# Reading a minibinder interface, mutation by mutation

The target is a SWIM-type domain-containing protein from Thermoprotei, or possibly one domain of it.

Target sequence: MSGSSPEDECSDISEGLGEKSREKAKKAAKEGRVVLVYKEPEIAFFLGSDGDYLVVPYTYCSCKDFSLNVIARKRRKACYHMLSYCLSKSMGTLVEHQVRDRVELTSFVRETLLGGRAEGLRKLINITESSRKGEK

Starting binder: SREEIERIFREALRKPPAEAARILREGLRKFRDDPEDRRRIREVAEEEAEELERSPPPSDEDILFFIIFLDAAVQAA

A model of the two together, with the target as the first chain:
């Protein structure tokens, strides 16, 4: 528990993920691609090059791997986007951009689930982005 | 029928959110082959999600159910 590396802290949810997926998750975490926008419950977005995904830690991801391989087939405990959240939190690279209210939260959710990209969130991050935080 | 679909959503609401997601996926499977049933799923899911958005005071579970129900509408599209 204490004194562990990020990989050790996240080992439970990495079970069943291949080496390539674990490397993708680690890379995304280092690049600051996971943005926490709401804290109670924790709701985050994985901002990827192939699309954006909603991540509810330990509960849900909007990606197809989660629905197929975690829920339906039970081949693993999490998709790599969920692993990336855990790693980001453990590494301290989790980008925080608190929504103003619940309406803004649900609008980001609708854009991501219905449109595949968190357009509103990306605009806010780009506007405030001037240095070291992850982009895209 | 719409009534069967509504019953599945009501059953899901009685479970923790993680179980609710499974109940919807499994229970709605037989309706996904018919375009009219898919439309009914979308309608019921969006109605329930909107009700959760408007329900004050919002609980942690209400936000999670909103996400799960909206996802069900997307999966039916």
């Amino acid at each position: 528990m204490s004194g562990s590396s990020p990989e050790d802290e996240c080992s439970d949810i990495s079970e069943g993920l291949g080496e390539k997926s674990r490397e993708k998750a680690k890379k995304a975490a280092k690049e600051g691609r996971v943005v926490l926008v709401y804290k109670e419950p924790e709701i985050a977005f994985f901002l990827g090059s192939d699309g954006d995904y909603l991540v509810v830690p330990y509960t849900y991801c909007s990606c197809k791997d989660f629905s197929l391989n975690v829920i339906a087939r039970k081949r693993r405990k999490a998709c790599y986007h969920m692993l990336s959240y855990c790693l980001s939190k453990s590494m301290g690279t989790l980008v925080e951009h608190q929504v103003r209210d619940r309406v803004e939260l649900t609008s980001f959710v609708r854009e991501t689930l219905l449109g595949g990209r968190a357009e509103g969130l990306r605009k806010l991050i780009n506007i405030t982005e001037s240095s070291r935080k992850g982009e895209k | 029928s719409r009534e069967e679909i509504e019953r599945i959503f009501r059953e899901a609401l009685r479970k923790p959110p993680a179980e609710a997601a499974r109940i919807l996926r499994e229970g709605l499977r037989k309706f996904r082959d018919d375009p009219e049933d898919r439309r009914r799923i979308r309608e019921v899911a969006e109605e329930e999600a909107e009700e959760l958005e408007r329900s004050p005071p919002p609980s942690d579970e209400d936000i999670l159910f909103f996400i799960i129900f909206l996802d069900a509408a997307v999966q039916a599209a």

Every structure and every effect on binding described here comes from computation, not experiment.

## 1. R25F

Arg25, in the binder's second helix, lies against target Ile71. With R25F, the binder appears in the prediction to bind much more tightly, and this becomes the working design.

Phe25 keeps that contact, while binder Ala21 and Ile68 now meet target Tyr60, and binder Glu26 pairs with target Lys74. An aromatic ring probably suits the hydrophobic isoleucine better than a charged side chain does.

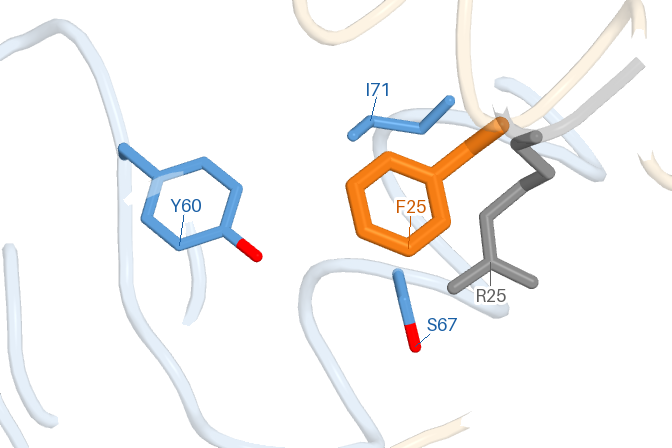
R25F near target Tyr60, Ser67 and Ile71, with the old side chain gray, the new one orange and target residues blue. Only one of the repeated predictions is pictured each time, with dashes for its possible hydrogen bonds; the text goes by what most predictions agree on, which may be fewer bonds.

## 2. E53D

Glu53, in the binder's third helix, hydrogen-bonds to target Thr106 and forms a salt bridge with Arg110. Swap in E53D and the predicted binding is weaker, so Glu53 stays.

Aspartate only grazes these partners, although binder Glu50 picks up a bridge to Arg110. The charge is unchanged, so the shorter reach is the likely problem.

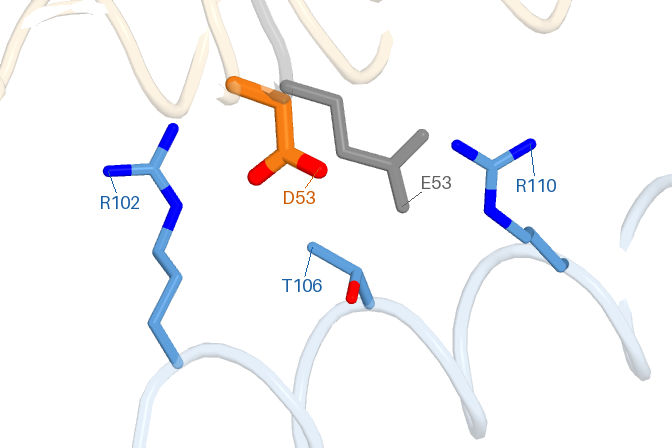
E53D beside target Arg102, Thr106 and Arg110.

## 3. E26V/I63V

Binder Glu26 bridges to target Lys74, and Ile63, in the fourth helix, touches target Tyr38. With E26V/I63V, the binder is expected to bind far less tightly, and the pair is dropped.

Val26 finds no lasting partner, and Val63 only brushes target Ile43 and Leu105. Lost charge pairing, reduced hydrophobic contact or both could be responsible.

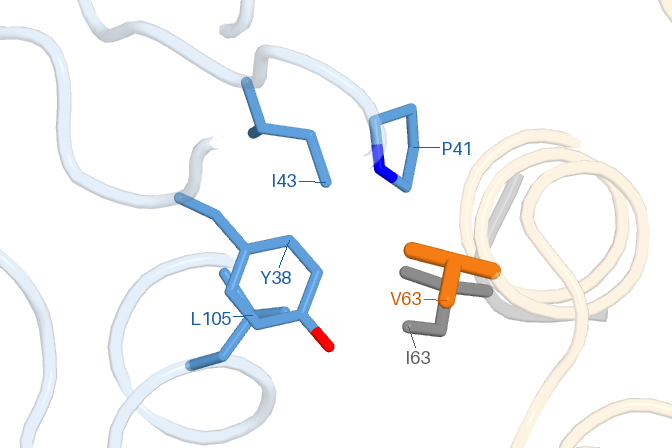
I63V among target Tyr38, Pro41, Ile43 and Leu105.

## 4. D71E

Asp71, in the binder's fourth helix, hydrogen-bonds to target Tyr60 and sits against Ser62 and Leu113. Against the target, the D71E form is predicted to perform far worse than the working design, and it is discarded.

The model cannot place this candidate reliably, so its contacts are unknown. A longer acid may simply not fit this snug site.

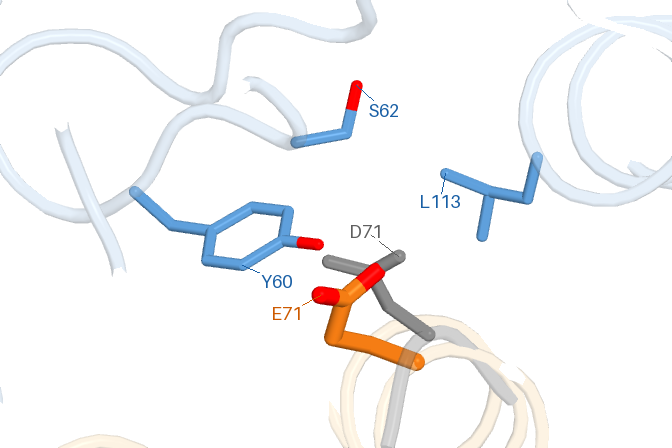
D71E with target Tyr60, Ser62 and Leu113.

## 5. A21R/I68E

Binder Ala21 and Ile68, from the second and fourth helices, both rest on target Tyr60. The modelled grip of the A21R/I68E variant loosens sharply, and neither mutation is kept.

No trustworthy arrangement of the complex emerges. Charged groups plausibly make poor replacements for the nonpolar surface around the ring, but neither mutation can be blamed individually.

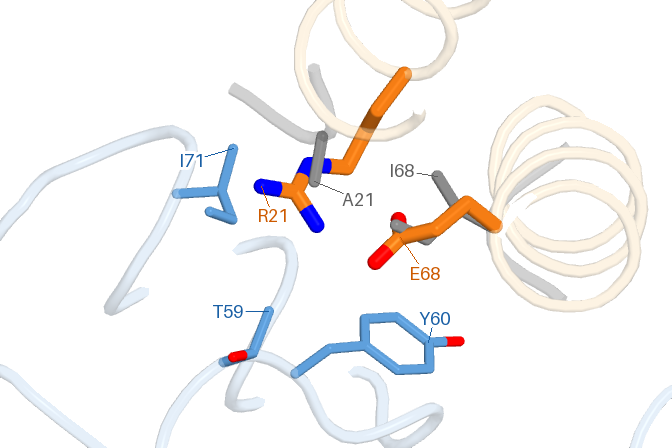
A21R/I68E near target Thr59, Tyr60 and Ile71.

## 6. L64G/F66E

In the binder's fourth helix, Leu64 touches target Pro41 and Val56, while Phe66 covers target Thr106, Val109 and Arg110. L64G/F66E makes predicted binding much weaker, so the working design stands.

Gly64 has no stable contact, and Glu66 forms a salt bridge with target Arg102, while the bridges from binder Glu26 and Glu53 disappear. The new ion pair probably cannot repay the lost hydrophobic burial, and glycine may also destabilize the helix.

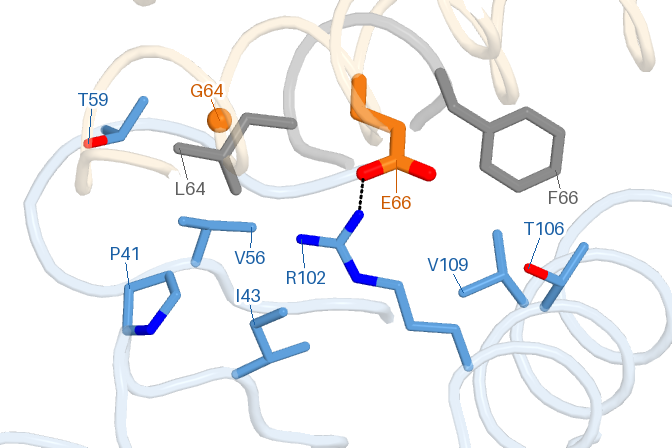
L64G/F66E with target Pro41, Val56, Arg102, Thr106 and Val109.

## 7. L70V

Leu70, one turn beyond binder Phe66, nestles against target Arg110 and Leu113. With L70V, the binder appears in the model to bind far less tightly, and leucine is retained.

The candidate's placement is too uncertain to read contacts from. Valine is hydrophobic but shorter, so it may fail to fill the space.

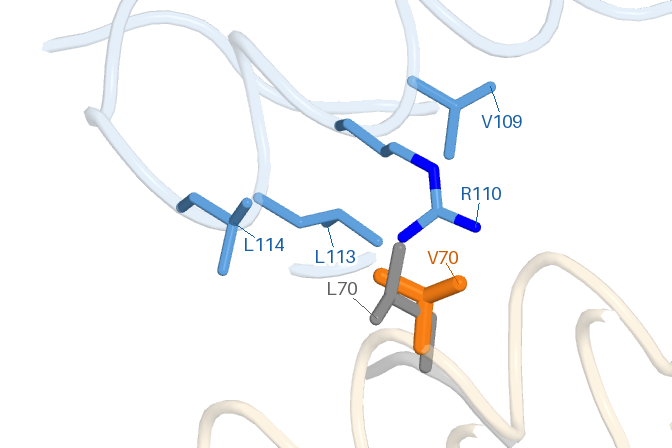
L70V facing target Val109, Arg110, Leu113 and Leu114.

## 8. D71N

Binder Asp71 again starts with its hydrogen bond to target Tyr60, close to Ser62 and Leu113. Swap in D71N and the result is a stronger predicted binder, which becomes the working design.

Asn71 keeps the Tyr60 bond and adds one to the backbone of target Ser62, although binder Glu26 loses its salt bridge. Unlike glutamate, asparagine preserves aspartate's length. Its neutral amide can also donate hydrogen bonds and is probably easier to bury.

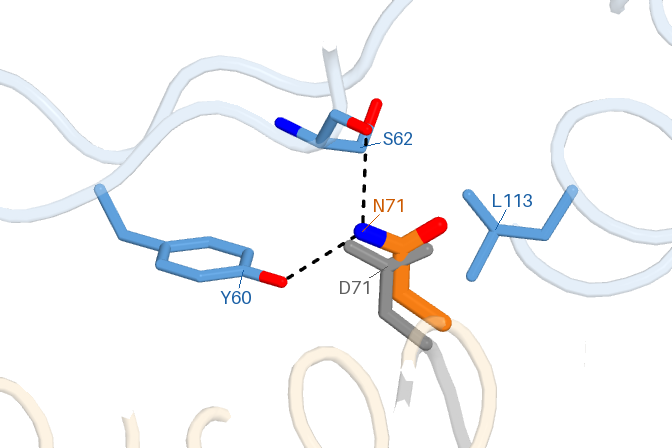
D71N with target Tyr60, Ser62 and Leu113.

## 9. P58I/D60P

Binder Pro58, in the loop before the fourth helix, touches target Arg102 and hydrogen-bonds to it through the backbone. Asp60, at the start of that helix, meets target Pro41. With P58I/D60P, the binder is expected to bind more tightly, and both mutations join the working design.

Ile58 has no consistent partner, Pro60 only skims target Glu40 and Pro41, and binder Pro57 takes over contact with Arg102. These contacts do not explain the gain. Removing an acid near Glu40 or stiffening the helix start might help, but neither mutation is tested alone.

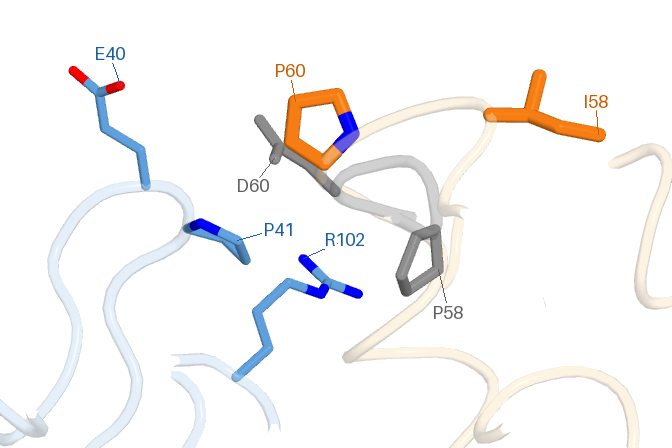
P58I/D60P near target Glu40, Pro41 and Arg102.

## 10. A18M

Ala18, in the binder's second helix, makes only glancing contact with target Thr59. Against the target, the A18M form performs worse than the working design in the prediction, and it is set aside.

Met18 reaches target Thr59, Tyr60, Phe66 and Ile71, but binder Ala21 loses Tyr60 and Phe25 loses Ile71. The methionine seems to gain its contacts at its neighbors' expense.

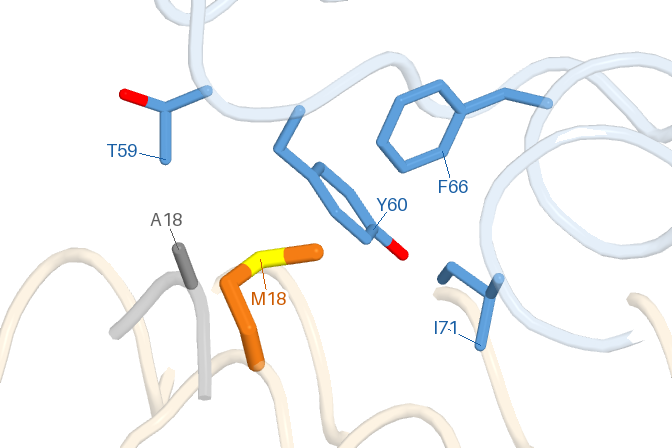
A18M among target Thr59, Tyr60, Phe66 and Ile71.

## 11. A18R

The same binder alanine, at the edge of target Thr59, now becomes arginine. The predicted grip of the A18R variant neither tightens nor loosens appreciably, so Ala18 remains.

Arg18 hydrogen-bonds to the backbone of target Tyr58, while binder Phe25 shifts from target Ile71 to Leu68. The new bond may just offset that disturbance.

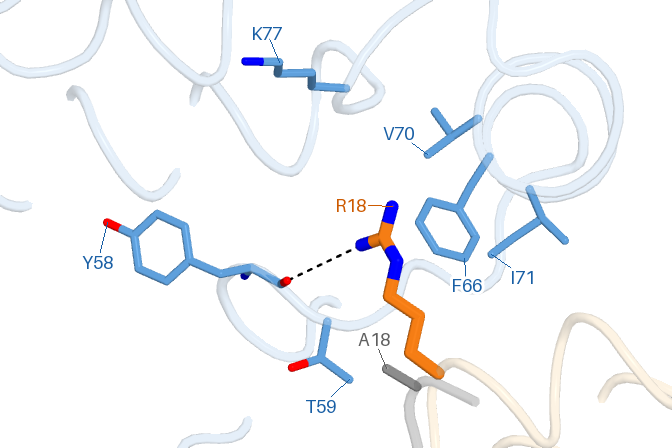
A18R near target Tyr58, Thr59, Phe66 and Ile71.

## 12. F66R

Binder Phe66 spreads across target Thr106, Val109 and Arg110. F66R makes computed binding far weaker, and the mutation is rejected.

The model yields no dependable binding geometry. Presumably the lost ring matters, and a positive charge beside target Arg110 could add repulsion.

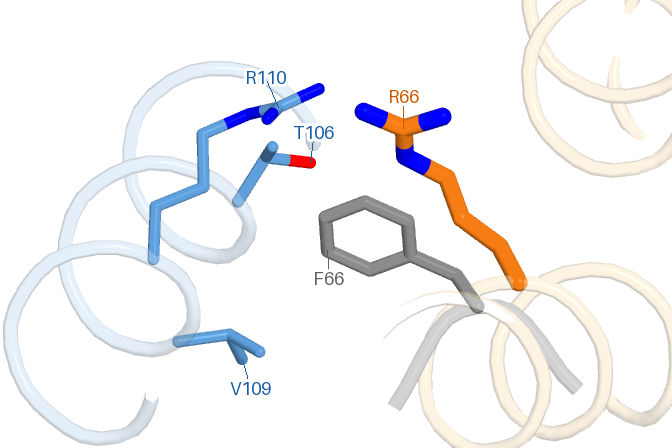
F66R facing target Thr106, Val109 and Arg110.

## 13. E26A/F66M

In the working design, binder Glu26 is again paired with target Lys74, and Phe66 covers target Thr106, Val109 and Arg110. With E26A/F66M, the modelled binder appears to bind much less tightly, so neither mutation is adopted.

Ala26 makes no lasting contact, and Met66 holds Thr106 and Val109 but misses Arg110. Methionine may lack the broad, flat face this site favors, though the lost salt bridge confounds the comparison.

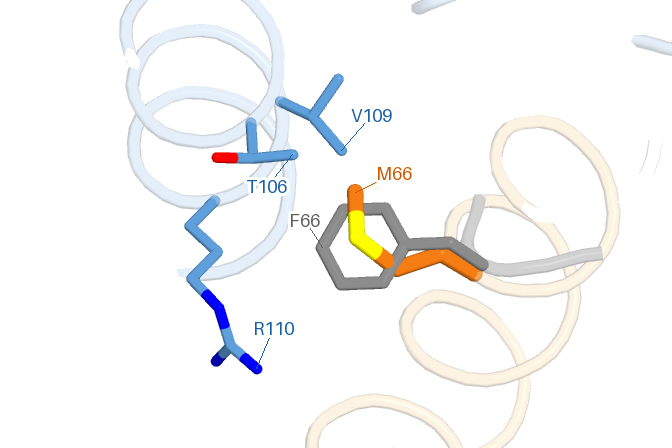
F66M facing target Thr106, Val109 and Arg110.

## 14. I63N

Binder Ile63 now sits among target Pro41, Ile43 and Leu105. Swap in I63N and the binder is predicted to bind much like the working design, which keeps its isoleucine.

Asn63 still touches Leu105 and hydrogen-bonds to target Arg102, which also gains backbone hydrogen bonds involving binder Glu53 and Ser55. These polar interactions may compensate for the lost hydrophobic contact.

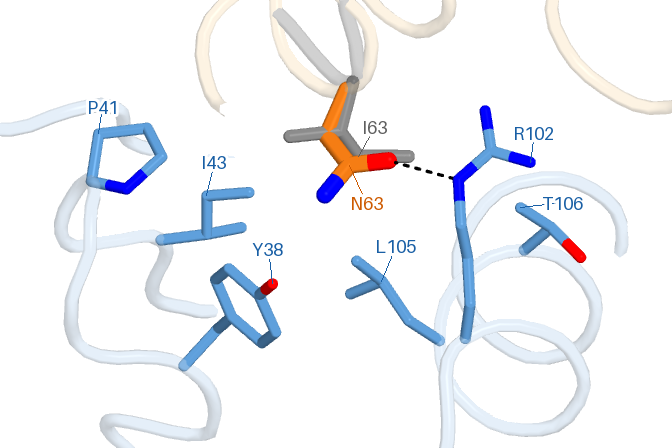
I63N among target Pro41, Ile43, Arg102 and Leu105.

## 15. L64M

Binder Leu64 fits against target Pro41, Ile43 and Val56. With L64M, the binder is expected to bind less tightly, and Leu64 stays.

Met64 keeps Pro41 and Val56 but trades Ile43 for Thr59, and binder Arg22 comes close to the like-charged target Lys74. Branched leucine probably fills this patch better than flexible methionine.

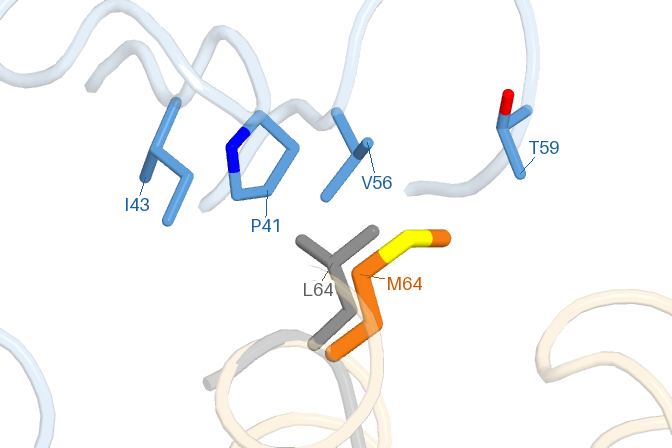
L64M with target Pro41, Ile43, Val56 and Thr59.

## 16. P57W

Pro57, in the binder's loop, leans on target Arg102. Against the target, the P57W form is predicted to perform on a par with the working design, and it is not carried forward.

Trp57 touches target Arg102, Leu105 and Thr106. The extra contact brings no clear benefit, perhaps because this loop is peripheral to the interface.

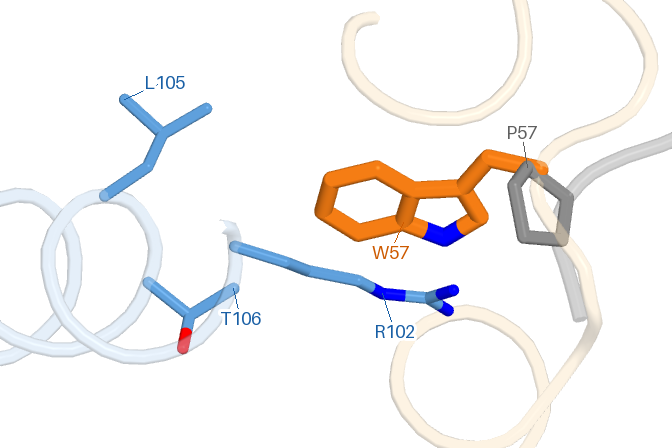
P57W beside target Arg102, Leu105 and Thr106.

## 17. L70A

Binder Leu70 is wedged against target Arg110 and Leu113. The computed grip of the L70A variant loosens greatly, so the working design is unchanged.

Ala70 scarcely reaches Leu113. Together with the valine candidate, this suggests that the site needs leucine's size and reach.

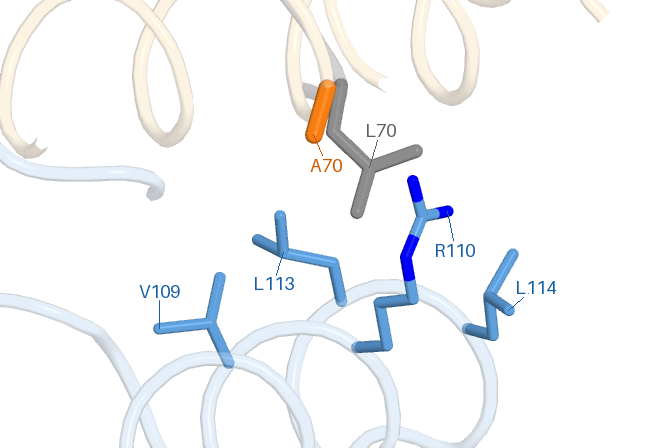
L70A facing target Val109, Arg110, Leu113 and Leu114.

## 18. P57D

Binder Pro57, next to target Arg102, now becomes an acid. P57D makes predicted binding essentially no different, and proline is retained.

Asp57 forms no stable contact, even with the arginine nearby, while binder Ser55 and Ile58 engage Arg102. As with tryptophan, the side chain here seems to matter little.

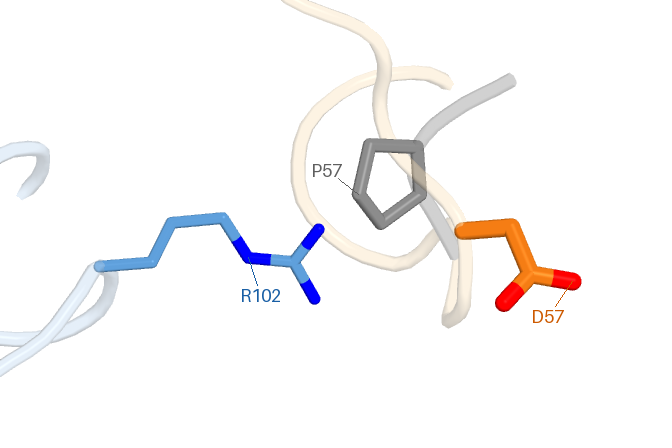
P57D near target Arg102.

## 19. E53V/I63T

Binder Glu53 bonds to target Thr106 and Arg110, and Ile63 contacts target Pro41, Ile43 and Leu105. With E53V/I63T, the binder appears in the prediction to bind far less tightly, and both mutations are dropped.

Val53 and Thr63 make only faint contacts. Losing the glutamate's interactions fits the E53D result, but threonine may contribute too, since it lacks the Arg102 hydrogen bond that asparagine makes.

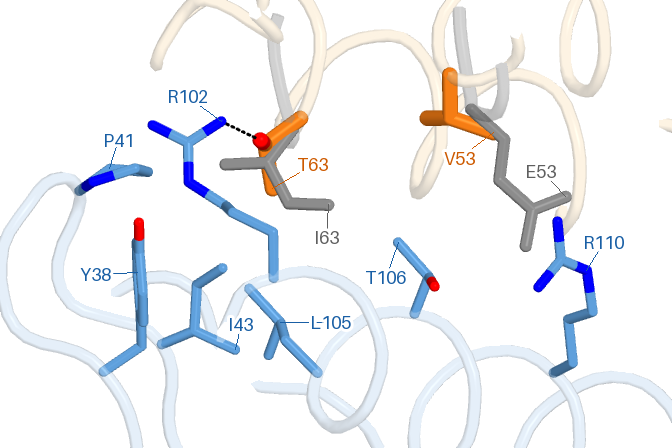
E53V/I63T with target Ile43, Arg102, Leu105, Thr106 and Arg110.

## What the target asks of a binder

The best design is candidate 9, which carries R25F/P58I/D60P/D71N. It has a confidently modelled interface and is predicted to bind far better than the starting binder.

Final binder: SREEIERIFREALRKPPAEAARILFEGLRKFRDDPEDRRRIREVAEEEAEELERSPPISPEDILFFIIFLNAAVQAA

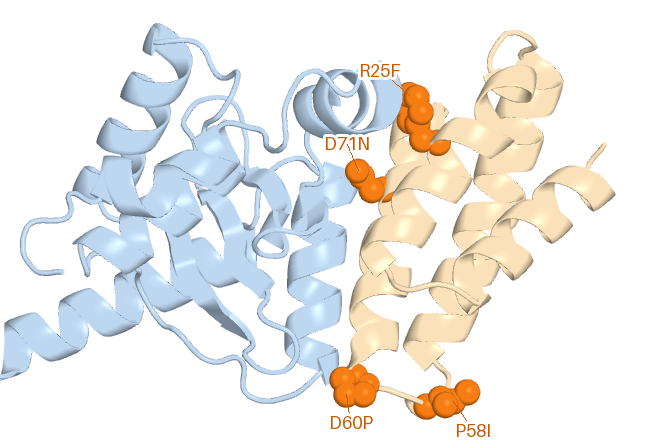
The final complex, with the target pale blue, the binder pale orange and side chains that differ from the start as orange spheres.

The predictions favor a hydrophobic face on the binder's fourth helix. Leu64 covers target Pro41, Ile43 and Val56, while Phe66 and Leu70 cover the target helix bearing Val109, Arg110 and Leu113. Binder Ile67, never mutated, spans target Ile43, Leu54, Tyr60 and Val109. From the second helix, aromatic Phe25 suits target Ile71, while binder Ala21 and Ile68 supply nonpolar contact with Tyr60.

Polar residues are favored where their length fits: a short, neutral amide at binder position 71 for target Tyr60 and Ser62, and a full-length glutamate at 53 for target Thr106 and Arg110. Binder Ile58 and Pro60 are supported only as a pair, and the value of Glu26 is never isolated. Position 57 is tolerant, and 63 accepts isoleucine or asparagine.

The predictions argue against shrinking binder Leu70 or Glu53, lengthening residue 71, replacing Leu64 or Phe66, and putting charges on the hydrophobic face. They also give no reason to enlarge Ala18, where new contacts come at the cost of existing ones.